# Mutating a minibinder against a Streptomyces SMI1/KNR4 family protein

The target is an SMI1/KNR4 family protein from Streptomyces, or possibly one domain of it. Its site combines strands bearing aromatic side chains, a little helix, and loops rich in acidic residues.

Target sequence: MSNDLRELTALCPPPAAPVRPRRAGAAVERTVPDSHRALVDAYGVGCFDEFLWIYGVGAENPHLDIAAATEVTRTILRGKPIPRIRAALAAHGLDTDDLVQWGGTDNGDVLLWVPVGAPDAWPTLIVEAGQLDFALVAESSTRVILGLLTGSLRVRCFPEDFPSERPEFAINPYA

Starting binder, 63 residues: MTFSREDRKIAKDVLKELKENGLYSKMTSKEIVDILKDKMGSDYSDDKLYQLYITLYAPYNFR

Co-folded model of the target and the binder:
Amino acid sequence: MSNDLRELTALCPPPAAPVRPRRAGAAVERTVPDSHRALVDAYGVGCFDEFLWIYGVGAENPHLDIAAATEVTRTILRGKPIPRIRAALAAHGLDTDDLVQWGGTDNGDVLLWVPVGAPDAWPTLIVEAGQLDFALVAESSTRVILGLLTGSLRVRCFPEDFPSERPEFAINPYA
Amino acid sequence: MTFSREDRKIAKDVLKELKENGLYSKMTSKEIVDILKDKMGSDYSDDKLYQLYITLYAPYNFR
């Protein structure tokens, strides 16, 4: 277990019975950072702090499946006038069709990997629902979650009452 | 646009109840928004309540 994941599990304990995605072959698993695979192995797919959802490869719920969610988001972004995002990606030789979605919020924001460099060094692009504002964070998904839940990472489009004082993880907080 | 934790919980509880009662699939978006407005107060516009409803419905109802 990485030090980042250990710190996160101490802050926000994993569920007793995580809902883990079906494991695909090794090649599909290599398309996701090892740190994110470890995160999903610990927590399963689900929701931090009744707001921040994490996705996995092969999740039964297609809204929590990385591949399905990525295709929906890429389709949306293709049709958007987002020149600042396109310029930021073009600086790395990338476009919006290279982005991979690993999470989302109950306000409709999306959290996407920008696949530059080694997978565990991929930064996260956070895109505000409908407003086209964004934040680019040079951190793994585990570090982004930890920063958001501790308040050390602030994203302008997130609500003022996030994070709560004692964030919890739930598979489905409304099941 | 952002909603508070309290407002999101109210909306989620309403949508869950409508689904469990079998009413959700038979209601118009206006009827759902009117219920949300009644529960959350009249300060929110209908368009904002509609956006909240569609954003929350998908993840909690196995989109």

All structures and outcomes here are computed, so each verdict reflects a predicted interface and no measured affinity.

## Trial 1: Arg5→Pro and Lys12→Tyr

What happens when the binder's first helix gives up these positive charges? The variant scores far below the starting design, which remains the current lead.

Arg5 forms a salt bridge with target Asp49 and hydrogen bonds to the target backbone at Asp49 and Asp161. Lys12 pairs with target Asp106 and bonds to target Glu50 and Tyr174. The variant has no reliable placement. Losing these bonds is a plausible cause, and proline also lacks a backbone NH, but the mutations' effects cannot be separated.

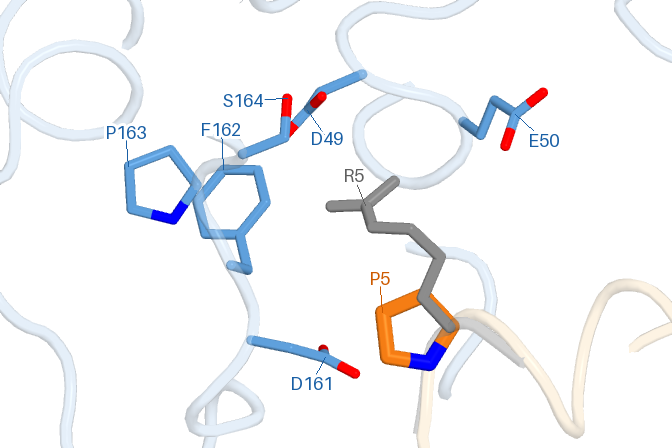
Arg5→Pro is laid onto the earlier pose, with the old side chain gray, the new one orange, and target residues including Asp49, Glu50 and Asp161 blue. Dashes in these pictures mark polar contacts in a single prediction; the text follows the consensus of the predictions, so the two can differ.

## Trial 2: Arg8→Val and Tyr60→Arg

How does the binder fare with valine at 8 and arginine at 60? It is less likely to bind than the current lead, by the model.

Arg8 lies against target Phe51 and Asp106, while Tyr60, in the third helix, meets target Trp53, Pro173 and Tyr174. The new pose is uncertain. Valine may be too short, or arginine a poor substitute for the ring.

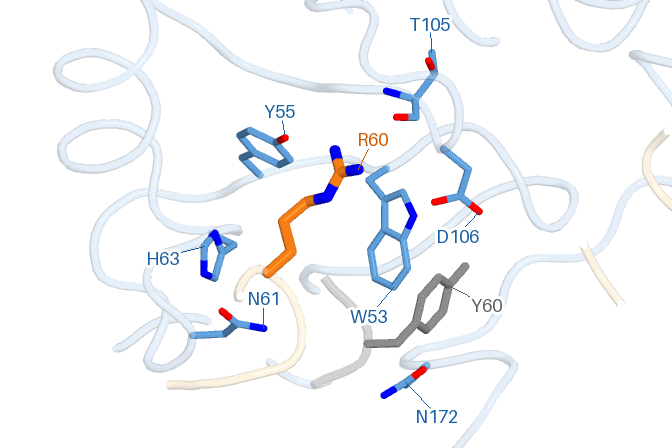
Tyr60→Arg is overlaid on the earlier pose near target Trp53, Tyr55 and Asp106.

## Trial 3: Lys16→Ser and Tyr60→Trp

What comes of a smaller residue at 16 and a larger ring at 60? The pair scores about level with the current lead and is not kept.

Lys16, in the first helix, only grazes target Tyr174 and Ala175, and serine makes no lasting contact. Trp60 still touches target Tyr174 but gives up Trp53 and Pro173, and binder Lys12 loses its hydrogen bond to that tyrosine. These contacts appear dispensable at this stage.

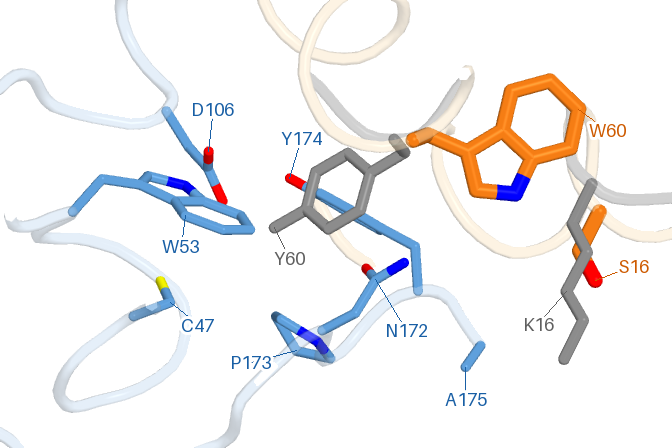
Tyr60→Trp and Lys16→Ser appear with target Trp53, Pro173, Tyr174 and Ala175.

## Trial 4: Leu56→Lys

What does a positive charge do at this third-helix position? By the model, binding becomes far less likely.

Leu56 rests against target Asp106, so lysine might seem a natural partner, yet no dependable pose emerges. Leucine's nonpolar shape may help seat the helix. A nearby acid does not guarantee a salt bridge.

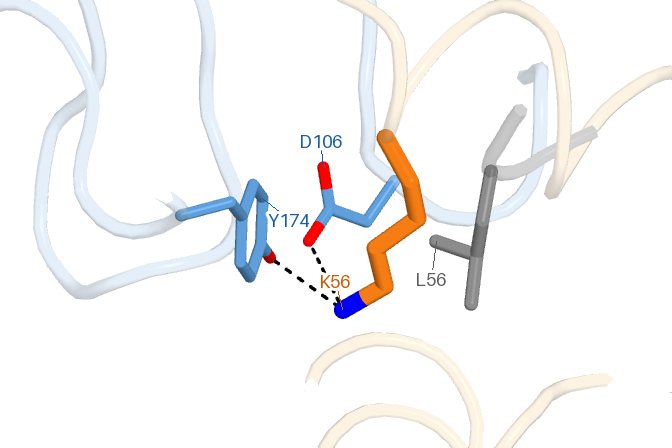
Leu56→Lys is shown beside target Asp106 and Tyr174.

## Trial 5: Arg8→Trp

How does a broad aromatic ring do at position 8? It scores far below the current lead.

Arginine offers a flexible chain to target Phe51 and a positive charge near target Asp106. Tryptophan is rigid and neutral, so bulk or lost charge could be responsible, though its placement is too uncertain to tell.

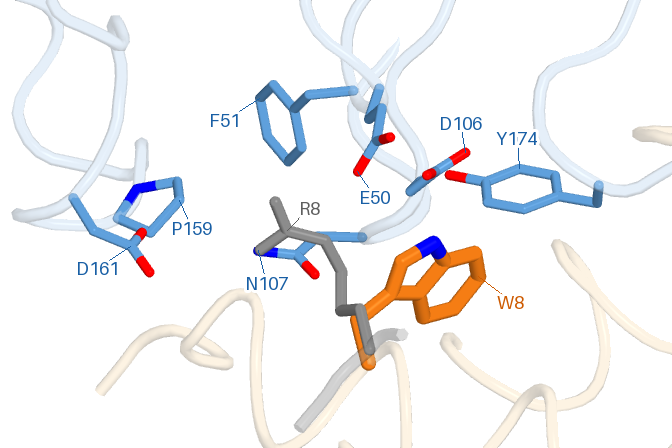
Arg8→Trp is drawn among target Phe51, Asp106 and Asn107.

## Trial 6: Arg8→Met and Arg63→His

What if position 8 takes methionine and the terminal residue becomes histidine? The model rates this variant less likely to bind.

Arg63 has no stable target contact to lose, whereas Arg8 touches target Phe51 and Asp106. Neither replacement can be placed reliably. Every variant lacking Arg8 scores lower, suggesting that its length and charge both matter, although only tryptophan is tested alone.

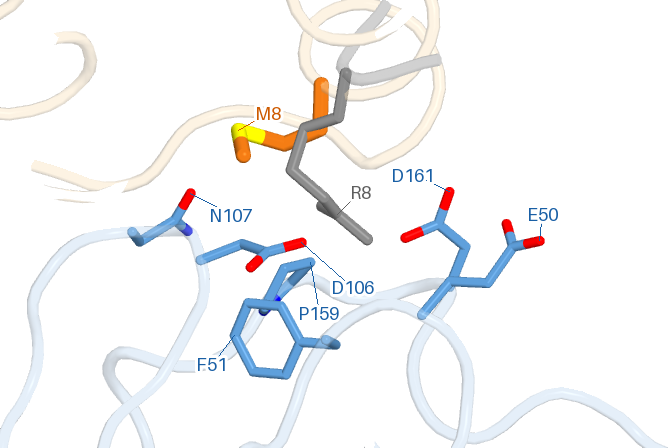
Arg8→Met appears with target Phe51, Asp106 and Asn107.

## Trial 7: Ser4→Ala and Lys9→Glu

What follows from removing a hydroxyl in the opening loop and reversing a first-helix charge? The result falls far below the current lead.

Ser4 merely brushes target Asp161 and Lys9 has no persistent partner, so direct contacts do not explain why the variant lacks a settled pose. Added negative charge near an acidic site is one possibility.

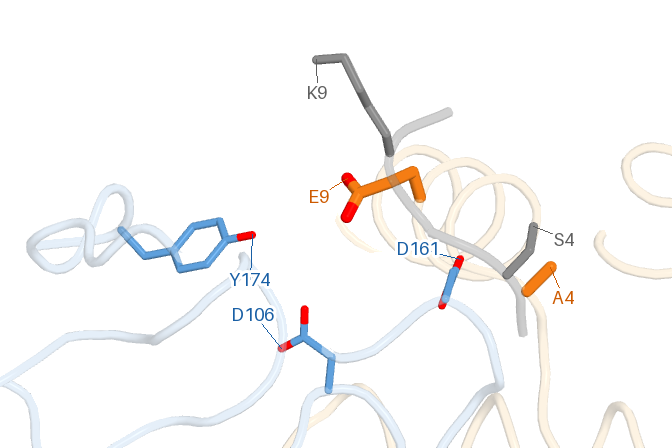
Ser4→Ala and Lys9→Glu are shown with target Asp106, Asp161 and Tyr174.

## Trial 8: Arg63→Leu

How does a nonpolar residue do at the binder's tail? It scores above the starting design, and this variant becomes the current lead.

Where arginine has no regular contact, leucine settles against target Trp53 and Asn172. Binder Lys12 also gains packing against target Asp106. Covering part of the tryptophan ring with a hydrophobic side chain plausibly explains the gain.

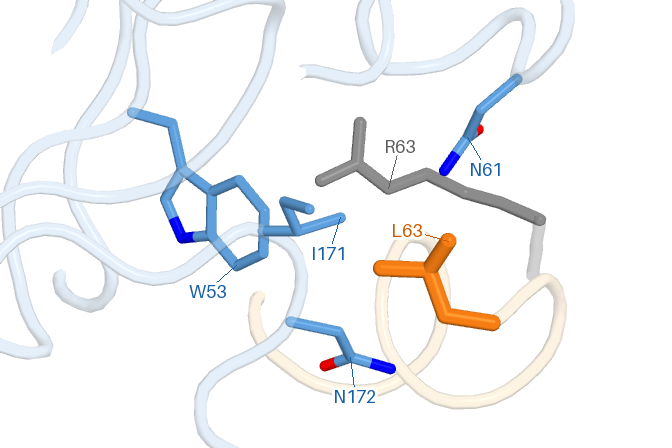
Arg63→Leu is shown near target Trp53 and Asn172, with the old binder laid onto the new pose.

## Trial 9: Thr2→Gln

Does a longer polar residue in the opening loop matter? The variant is about as likely to bind, by the model, and Thr2 stays.

Threonine skims target Asn107 and Cys157, while glutamine lies against that cysteine and bonds to the backbone of target Arg156. Binder Tyr60 gains contacts, but Lys12 loses some and Arg5 loses a salt bridge to target Glu50. The changes may cancel.

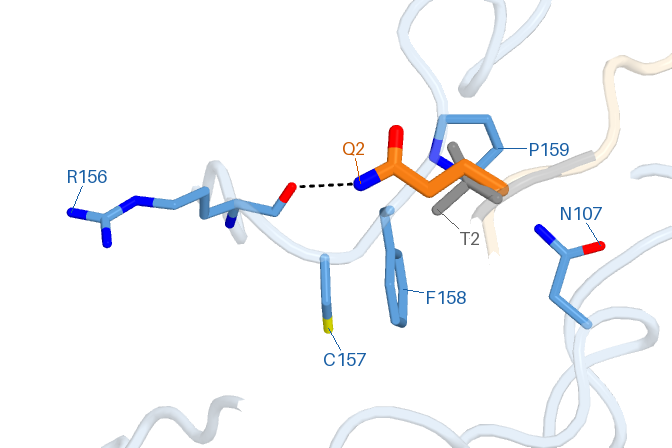
Thr2→Gln is drawn beside target Asn107, Arg156 and Cys157.

## Trial 10: Arg5→Gln and Leu56→Asn

What do neutral amides do at these helical positions? They leave the binder far less likely to bind, by the model.

Glutamine cannot reproduce Arg5's salt bridges to target Asp49 and Glu50, and asparagine lacks the nonpolar surface that Leu56 presents to target Asp106. No trustworthy pose results. Either loss could contribute, consistent with the earlier trials at both positions.

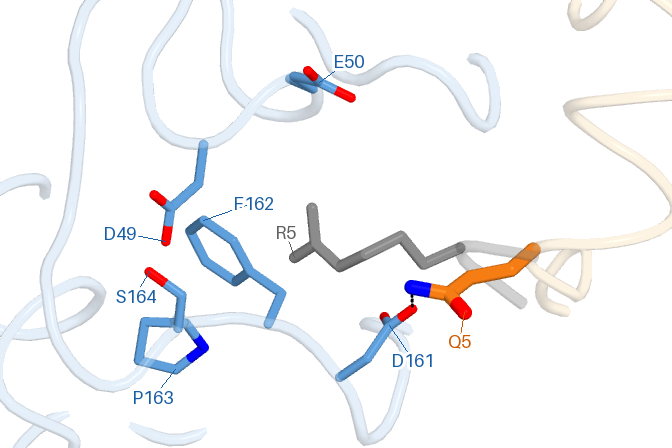
Arg5→Gln appears with target Asp49, Glu50 and Asp161.

## Trial 11: Pro59→His

What happens when histidine replaces the third helix's proline? The variant scores far above the current lead and takes its place.

Proline simply rests on target Trp53. Histidine hydrogen bonds to target Trp53, Tyr55 and Asp106, and fits against target Trp53, Tyr55, Gly104 and Thr105. Its ring can both donate and accept hydrogen bonds, which probably suits this aromatic yet polar patch.

Elsewhere, binder Arg8 gains a hydrogen bond to target Asn107, and binder Asp13 to target Tyr174. The salt bridges from Arg5 to target Glu50 and from Lys12 to target Asp106 disappear, so neither seems essential.

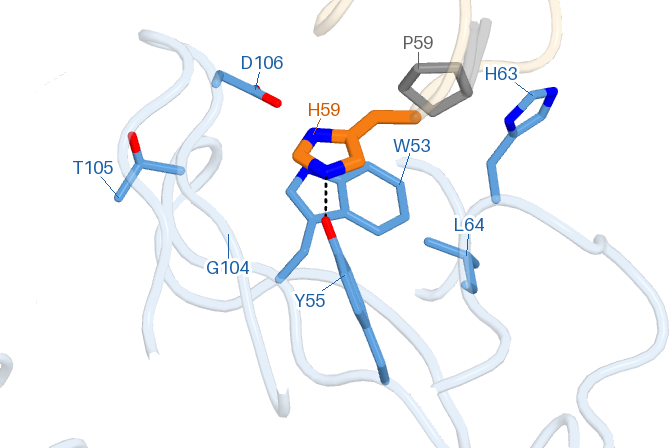
Pro59→His is shown among target Trp53, Tyr55, Thr105 and Asp106.

## Trial 12: Ser4→Asp and Gln51→Ile

How does an acid in the opening loop combine with isoleucine in the third helix? Binding is more likely, by the model, and both mutations join the current lead.

Gln51 hardly reaches target Ala129 and Gly130, whereas isoleucine sits against the alanine. Asp4 replaces a glancing contact with target Asp161 with a potentially repulsive like charge. Meanwhile, Thr2 bonds to the backbone of target Cys157, Arg5 regains target Glu50, and His59 loses target Gly104. The nonpolar contact may outweigh the repulsion, but neither mutation is tested alone.

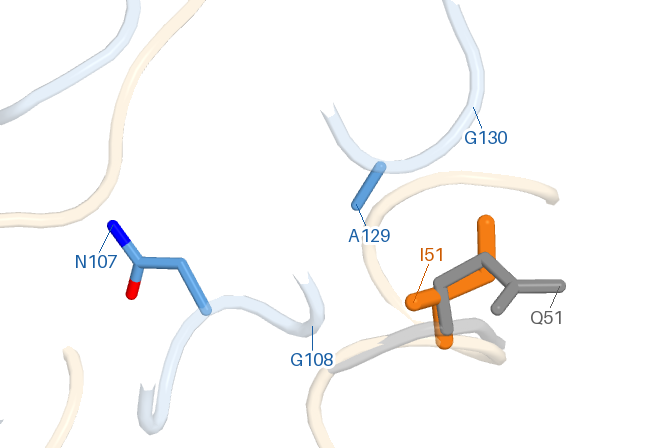
Gln51→Ile is drawn beside target Ala129 and Gly130.

## Trial 13: Thr2→Ile and Lys48→Asp

What results from a nonpolar residue at 2 and a third-helix charge reversal? The score is essentially unchanged, and the current lead stays.

Ile2 trades the hydrogen bond to target Cys157 for packing and still touches target Pro159. Asp48 loses lysine's salt bridge to target Glu128 and its bond to the backbone of target Ala129, while binder Ile51 slips off that alanine. This patch seems tolerant, which cautions against crediting Ile51 for the previous gain.

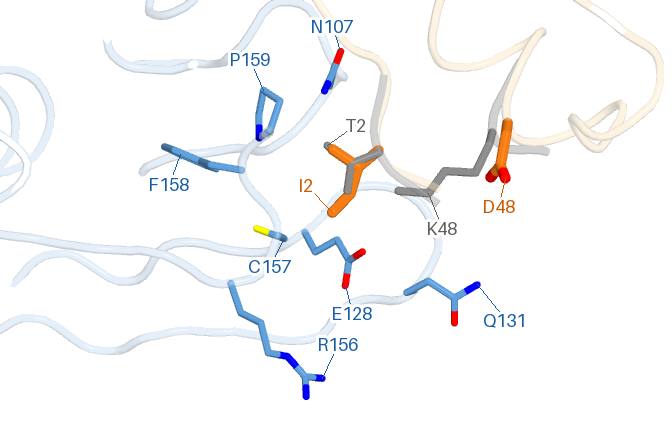
Thr2→Ile and Lys48→Asp appear with target Glu128, Cys157 and Pro159.

## Trial 14: Phe3→Val and Ala58→Asn

What if the opening loop loses a ring and the third helix gains an amide? The model finds binding about equally likely, and neither mutation is kept.

Val3 retains the backbone hydrogen bond to target Asn107 but loses phenylalanine's packing there. Asn58 touches target His63, as alanine does, and bonds through its backbone to target Asn61. That may offset the lost packing and the polar contacts that binder Thr2 and Lys48 also give up.

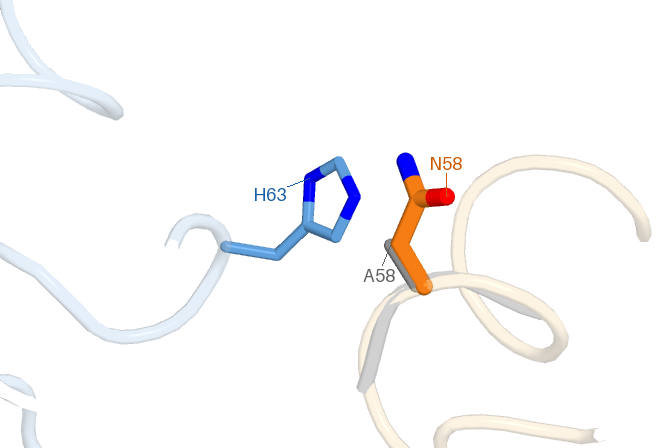
Ala58→Asn is shown beside target His63.

## Trial 15: Phe62→Tyr

Does an added hydroxyl in the tail make a difference? The variant scores about even with the current lead and is set aside.

Phe62 has no consistent target contact in this design, while tyrosine lies along target Asn61, Pro62 and His63. The contacts do not explain why this extra packing brings no predicted benefit.

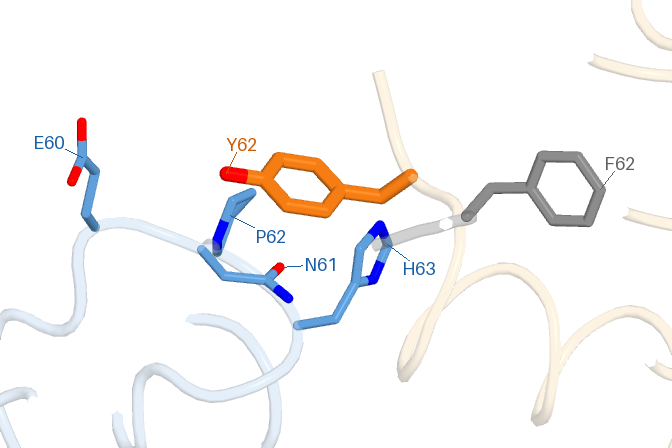
Phe62→Tyr appears near target Asn61, Pro62 and His63, with the old binder laid onto the new pose.

## Trial 16: Thr2→Ile

What does this mutation do alone? It scores neither clearly above nor below the current lead, so threonine remains.

Threonine bonds to the backbone of target Cys157 and touches target Pro159. Isoleucine instead spreads across target Cys157, Phe158 and Pro159, apparently an even exchange of a hydrogen bond for nonpolar contact.

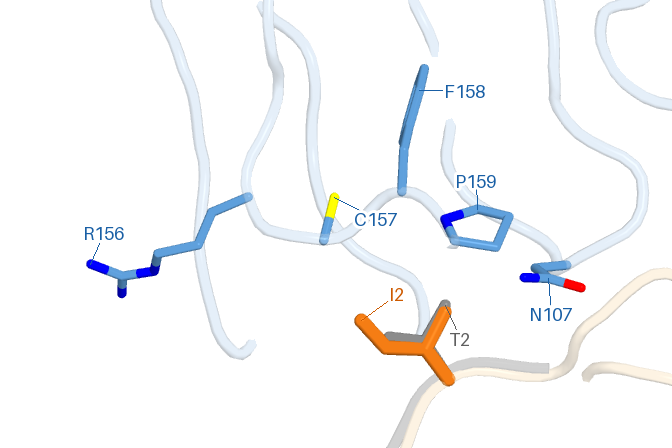
Thr2→Ile is drawn with target Cys157, Phe158 and Pro159.

## The resulting design and what the target favors

The best design carries Ser4→Asp, Gln51→Ile, Pro59→His and Arg63→Leu. It scores far above the start, and its interface is predicted with confidence.

Final sequence: MTFDREDRKIAKDVLKELKENGLYSKMTSKEIVDILKDKMGSDYSDDKLYILYITLYAHYNFL

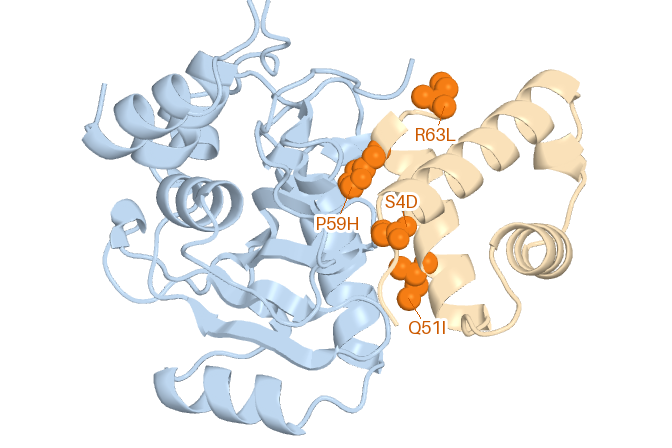
The final complex shows the target in pale blue and the binder in pale orange, with side chains that differ from the start as orange spheres.

The predictions most clearly favor histidine at binder position 59, where a hydrogen-bonding ring meets target Trp53, Tyr55 and Asp106, and nonpolar leucine at 63, which gains contact with target Trp53 when introduced. They also favor keeping long, positive side chains in the first helix: Arg5 among target Asp49, Glu50 and Asp161, and Arg8 beside target Phe51, Asp106 and Asn107. The evidence for Arg5 comes only from paired mutations.

In the third helix, the predictions support nonpolar Leu56 and probably an aromatic ring at 60. Asp4 and Ile51 are favored as a pair, while binder positions 2, 3, 16, 48, 58 and 62 tolerate the replacements tried. The changes to avoid, by the model, are replacing Arg5 or Arg8, making position 56 polar or charged, and possibly placing an acid at 9.